Substitutions in a minibinder against an ABM domain-containing protein

The target was an ABM domain-containing protein from Pseudomonadota. Its binding site lay mainly along two helical stretches, where nonpolar side chains sat beside acidic ones. The binder was a helical miniprotein of 63 residues. All structures and binding effects described here were calculated, and would have to be confirmed by experiment.

Target sequence: MWAVTRSIKFQNKLAKEAIINALKSRSKDMFQDGDMIIRAFTNVTENSIEIFHLFKNKEYVNKQRAGWTNQFWQDIREMGGTVSFTEGECEVEYSPRIDLKDFSKIE

Starting binder sequence: SVSKEEEEELLKRYDELTKKAKEIKLNKKLRAEFYTIAIYLSGQGALPGFDYKKFVKLVKKNE

Predicted structure:
Amino acid sequence: MWAVTRSIKFQNKLAKEAIINALKSRSKDMFQDGDMIIRAFTNVTENSIEIFHLFKNKEYVNKQRAGWTNQFWQDIREMGGTVSFTEGECEVEYSPRIDLKDFSKIE
Amino acid sequence: SVSKEEEEELLKRYDELTKKAKEIKLNKKLRAEFYTIAIYLSGQGALPGFDYKKFVKLVKKNE
């Protein structure tokens, strides 16, 4: 599995809310067509967020970078925000109290 | 989310920035404000017929 974590700072709360809403409006497409397995939002501060993405492999990430997704991250910069990221192979562990079937419901 | 009064103010500001972008090059502050308002309002469904590509072309028109 491949993970991408993005750290975003916004100039104000309105910009943060606008971007979160835009990301969430595309969740269905990202899970179905983008092969995204998990997305988690961490509210670091009032005007910043950290977004964890888990993909099946790096090839799905590279496919999305060639598409619309790169323009989206540029838009954050146009809003006066900053974006940085880290990525790599990801080994996932689950709590024994979690039903893994709930994470595999793609259809 | 914003109140209804706040949304109305954002709509007025959006119209003002649209007019400015047609006439002048927006400075960094105005450009950032315009992007923020446009993306927010379009995501709320408050800008019927909003076209992102046309918006970007408008923002860059006088650059």

In the starting model, the binder's second helix supplied most of the interface. Its T36, I39 and Y40 covered the target's L14, A15, E17 and A18, while R31, A32 and Y35 faced the target's E78 and M79, the latter also touched by T36 and I39. Elsewhere in the binder, L10 met target L14, Y52 met target D75, and the backbone of S1 hydrogen-bonded to target E17. Each step made one substitution in the best binder so far, called the reference, and was compared with it.

The first step, Y40N, replaced a second-helix tyrosine that lay against the target's L14, E17 and A18. With asparagine in the binder, predicted affinity fell sharply. No reliable bound arrangement emerged, so the new contacts could not be read. A short, polar amide probably could not cover the leucine and alanine as the ring had.

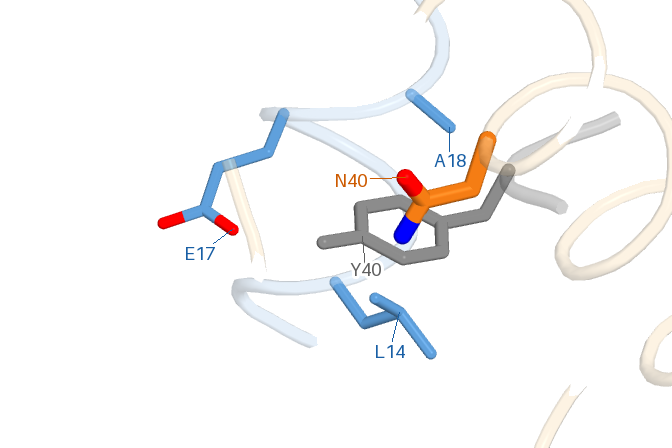
Y40N beside target L14, E17 and A18, with the old side chain in gray, the new one in orange and target residues in blue. Only one of the repeated predictions is pictured each time, with dashes for its possible hydrogen bonds; the text counts only contacts that most of the models share.

I39V shortened the neighbouring isoleucine, which rested on target A18 and M79. The prediction made this a likely setback. Valine reached the same residues, so the contacts alone did not explain the loss, though with one carbon fewer it may have filled the space between them less snugly.

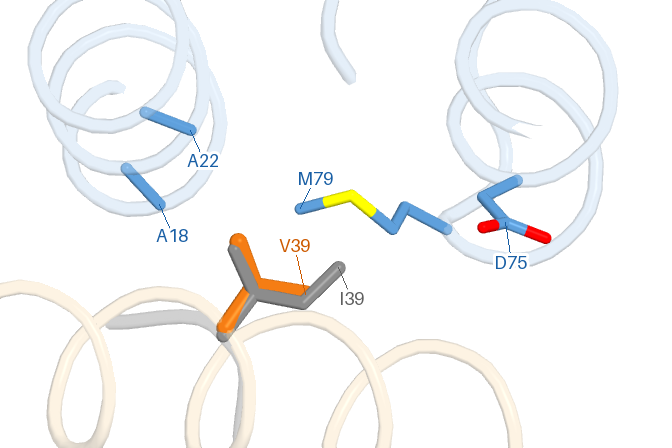
I39V with target A18, A22, D75 and M79.

R31Q exchanged a second-helix arginine, salt-bridged to target E78, for a neutral amide. The computed verdict was essentially unchanged binding, and the reference was kept. Glutamine only grazed E78, but the binder's K60 now paired with that glutamate, which may have made up for the lost bridge.

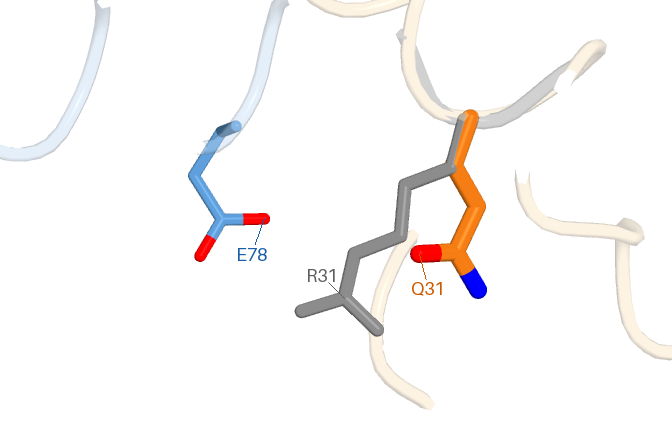
R31Q with target E78.

L10W enlarged the first-helix leucine that leaned on target L14. Set against the reference, the variant was predicted to bind far more weakly. The model could not place it on the target with confidence. The rigid indole was plausibly too bulky for a space that suited leucine.

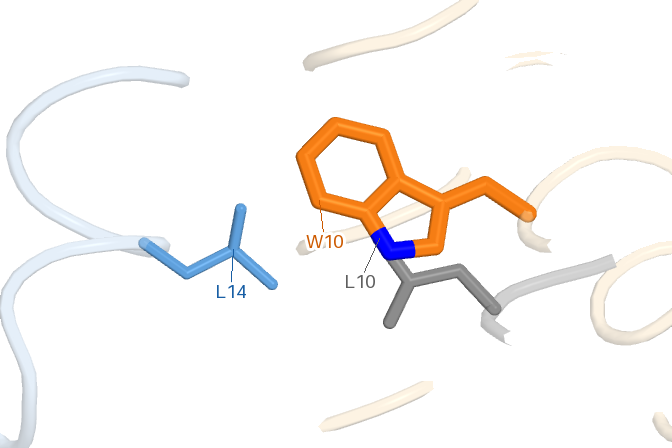
L10W with target L14.

Y40E put an acid in place of the ring covering target L14, E17 and A18. Modelled binding was severely impaired. As with asparagine, no dependable complex was obtained. Glutamate presumably gave up the ring's nonpolar cover while also bringing a negative charge close to target E17.

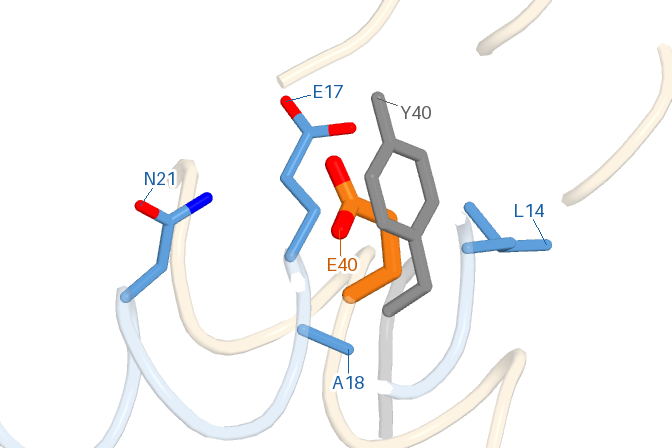
Y40E with target L14, E17, A18 and N21.

Y40H offered the same three target residues a smaller ring. Predicted affinity dropped, although less steeply than with asparagine or glutamate. Histidine kept only the contact with L14, and the binder's I39 lost its hold on target A18. The series suggested that a ring helped here, but that covering the whole patch took one as large as tyrosine's.

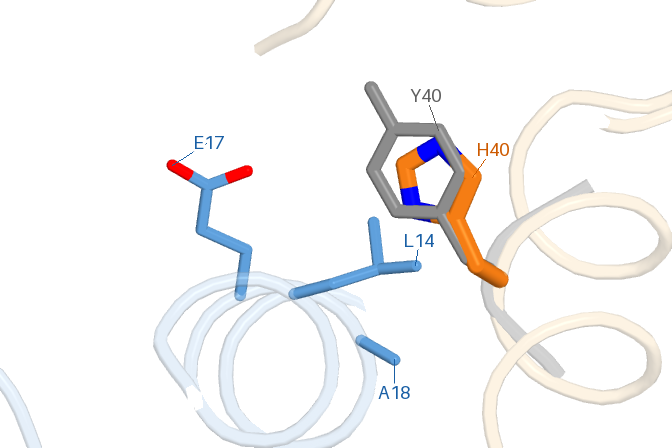
Y40H with target L14, E17 and A18.

L10E introduced a charge where the binder's leucine met target L14. By the calculation, this was likely a major setback. Glutamate scarcely reached L14, and its carboxylate would be a poor partner for a hydrocarbon side chain.

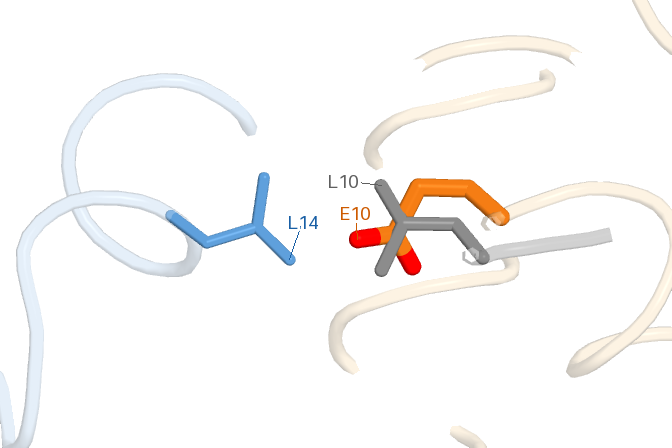
L10E with target L14.

Y35K replaced the second-helix tyrosine lying on target E78 and M79. The predicted verdict was greatly reduced binding. Lysine formed salt bridges with target D75 and E78, but the binder's R31 lost its own bridge to E78, and Y52 no longer packed against D75. Exposed ion pairs must compete with water, and these apparently could not repay the loss of the ring and the neighbouring contacts.

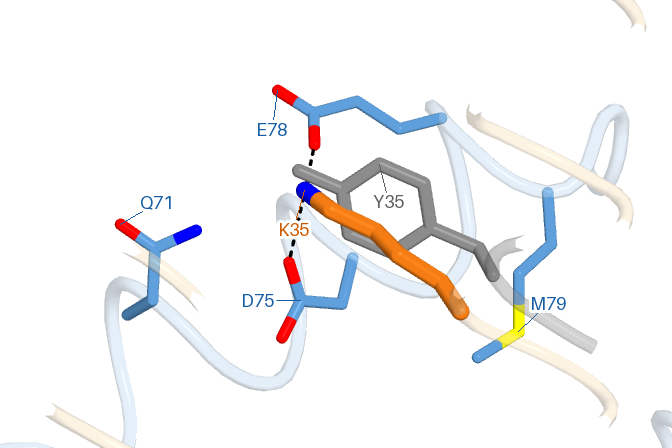
Y35K with target Q71, D75, E78 and M79.

Y52H changed the third-helix tyrosine that rested against target D75 and hydrogen-bonded to it. In the modelled comparison its binding proved superior, and it became the new reference. Histidine retained both interactions with D75 and also touched target Q71. The compact polar ring may have fitted this polar part of the site more closely. In this reference, the binder's Y35 packed steadily only on target E78.

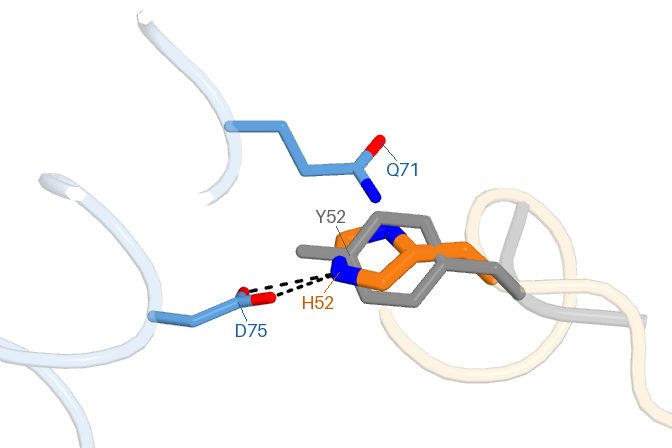
Y52H with target Q71 and D75.

N27T altered a binder loop residue that had no lasting contact with the target. Predicted binding was preserved, and the substitution was not carried forward. Threonine also stayed clear of the target, which probably explained the indifference. The binder's Y35 picked up a contact with target D75, without evident benefit.

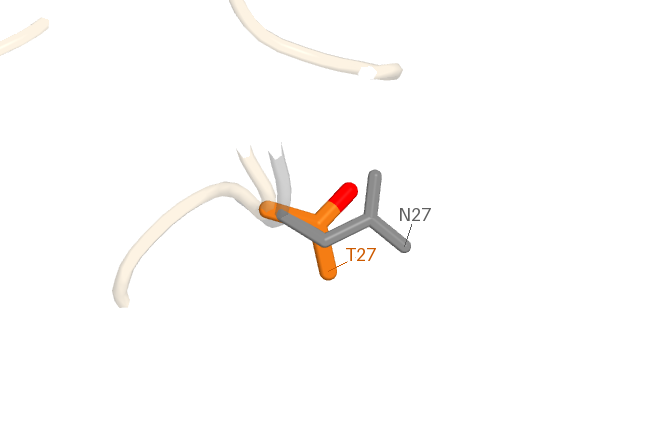
N27T, with no target residue near enough to be drawn.

K61A trimmed a third-helix lysine that likewise lay off the interface. With alanine there, computed affinity held, and the reference stood. Alanine made no steady target contact either, and its compatibility with helices probably made it easy to accommodate.

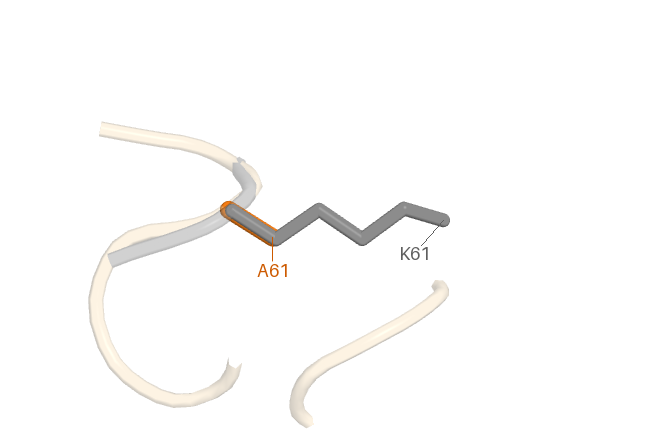
K61A, with no target residue near enough to be drawn.

Y35F removed the hydroxyl from the binder ring resting on target E78. The prediction was that this was likely a wash, so tyrosine stayed. Phenylalanine lay against both D75 and E78, suggesting that the ring mattered more than its hydroxyl.

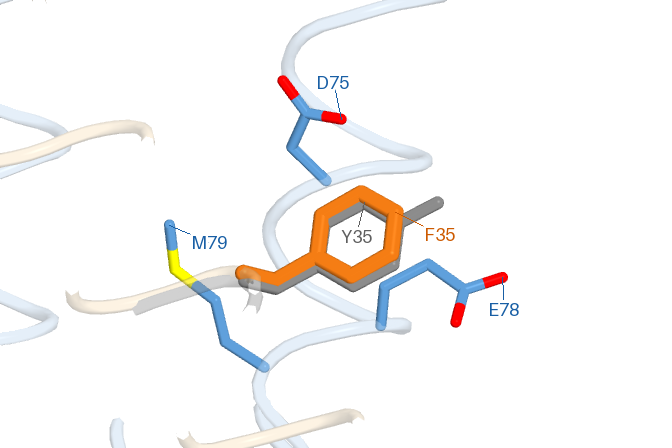
Y35F with target D75, E78 and M79.

R31K substituted another cation for the arginine paired with target E78. The modelled verdict was binding much as before, and arginine was retained. Lysine kept the salt bridge. Taken with the glutamine result, this implied that arginine itself was not required.

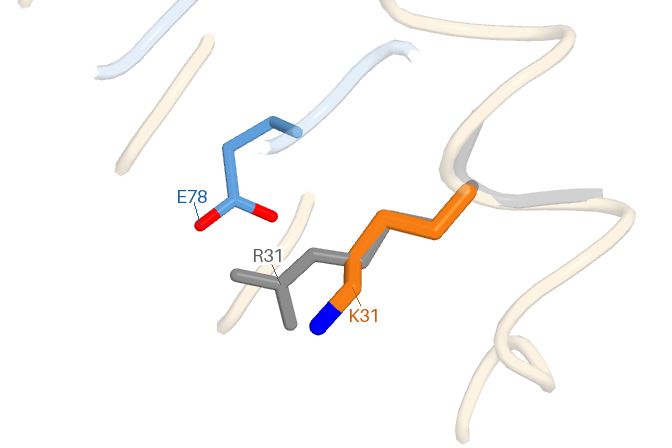
R31K with target E78.

A32D placed an acid at the small second-helix residue touching target M79. Compared with the reference, its predicted binding was far inferior. Aspartate still touched M79 and hydrogen-bonded to target Q11, while the binder's Y35 regained contact with M79. These additions did not account for the result. A likely cost was the partial burial of a carboxylate against methionine, not far from the acidic target E78.

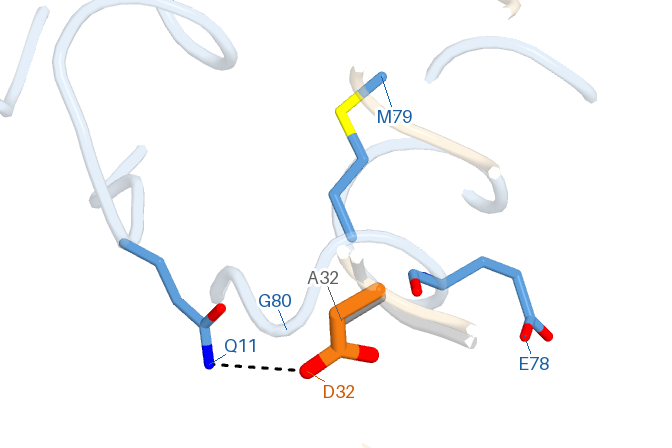
A32D with target Q11, E78, M79 and G80.

Y35E swapped the ring on target E78 for a glutamate. Binding was predicted to be heavily impaired. No trustworthy docked structure resulted. The substitution removed the aromatic surface and probably added repulsion from the target's D75 and E78.

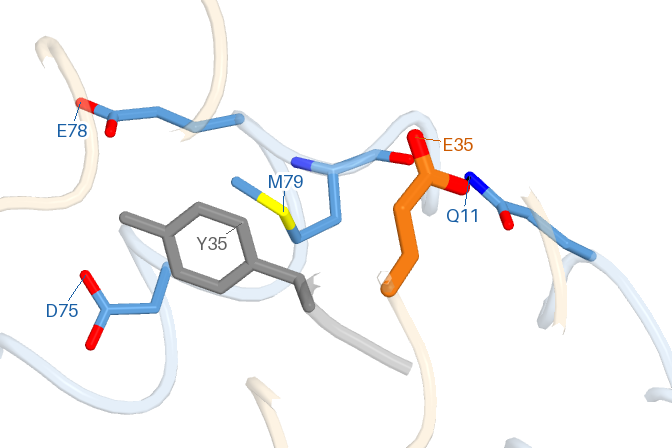
Y35E with target Q11, D75, E78 and M79.

L10K put a long, basic side chain in place of the leucine against target L14. Expected affinity declined. Lysine still packed on L14, probably through its methylene groups, which could explain why the penalty was milder than glutamate's had been in the earlier reference. Of the residues tried, leucine seemed best to combine moderate size with nonpolar character.

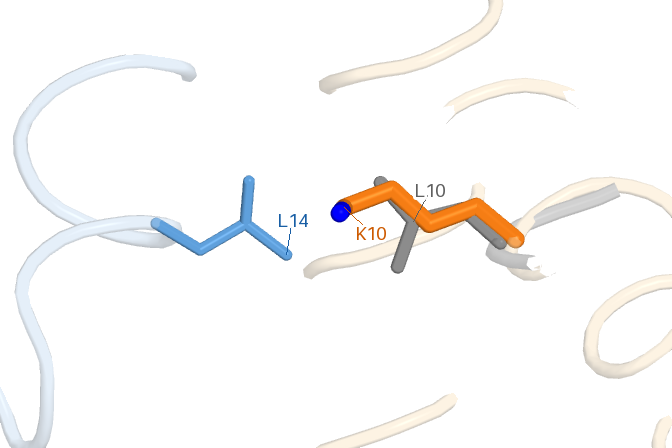
L10K with target L14.

Y35M exchanged the tyrosine on target E78 for a flexible, nonpolar chain. The model marked it as a likely step backward. Methionine touched target E78 and M79, and the binder's I39 reached target D75, but R31 lost its salt bridge. Since phenylalanine had been tolerated, nonpolar character alone appeared insufficient without a flat, rigid ring.

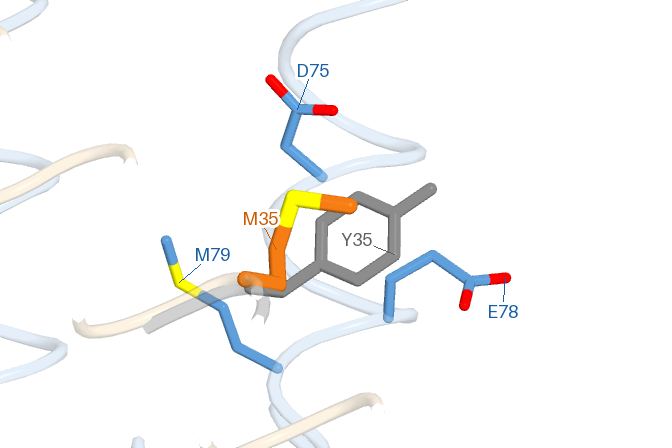
Y35M with target D75, E78 and M79.

Y35W set a larger aromatic group at that same position over target E78. The computed verdict was improved binding, and the variant became the reference. Tryptophan spread across target Q74, D75, E78 and M79 and hydrogen-bonded to D75, which the binder's I39 now also touched. The indole probably succeeded by extending the flat surface that tyrosine and phenylalanine had offered, while its NH could serve as a donor to the aspartate.

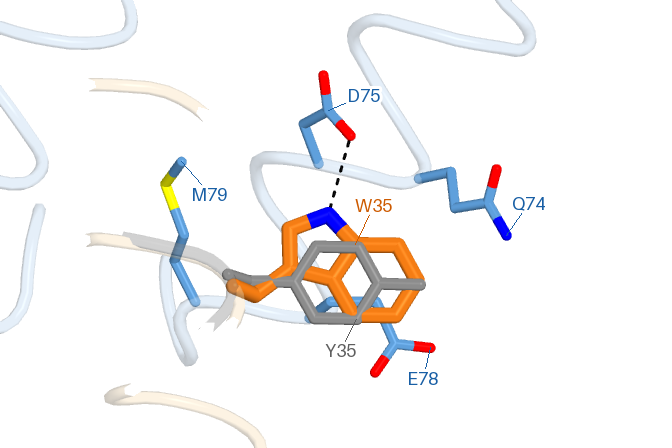
Y35W with target Q74, D75, E78 and M79.

The best design overall thus carried Y52H and Y35W. It was predicted to bind far better than the starting binder, and its interface was modelled with confidence.

Final binder sequence: SVSKEEEEELLKRYDELTKKAKEIKLNKKLRAEFWTIAIYLSGQGALPGFDHKKFVKLVKKNE

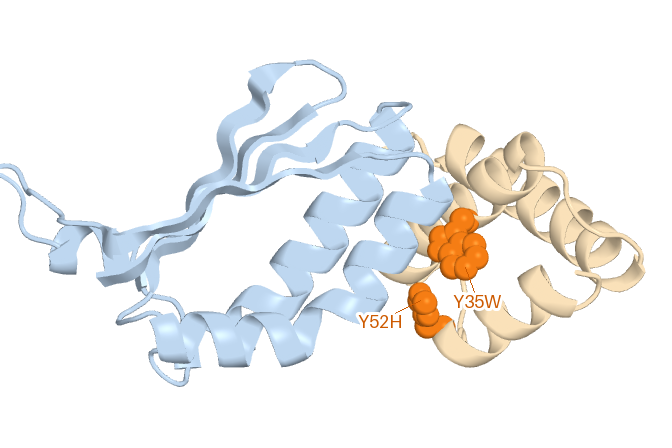
The whole final complex, with the target in pale blue, the binder in pale orange and the side chains that differ from the start as orange spheres.

Against this target, the predictions favored an interface carried by the binder's second helix, with an aromatic residue on each side of the site. Over the target's L14, E17 and A18, they favored tyrosine at binder position 40 and leucine at position 10. Over the target's Q74, D75, E78 and M79, they favored an aromatic ring at position 35, best of all tryptophan, supported by histidine at position 52 against target Q71 and D75. Isoleucine at position 39 spanned the two sides better than valine, and alanine at position 32 suited target M79 far better than aspartate. Binder positions 27, 31 and 61 tolerated the substitutions tried, while the contacts of S1 and T36 went untested.

The changes to avoid, on these predictions, were charges at binder positions 10 and 35, acids at 32 and 40, smaller side chains at 39 and 40, loss of the ring at 35, and tryptophan at 10. Although the site was acidic, the models preferred close-fitting rings that could donate a hydrogen bond to target D75 over a lysine at position 35 that supplied extra salt bridges.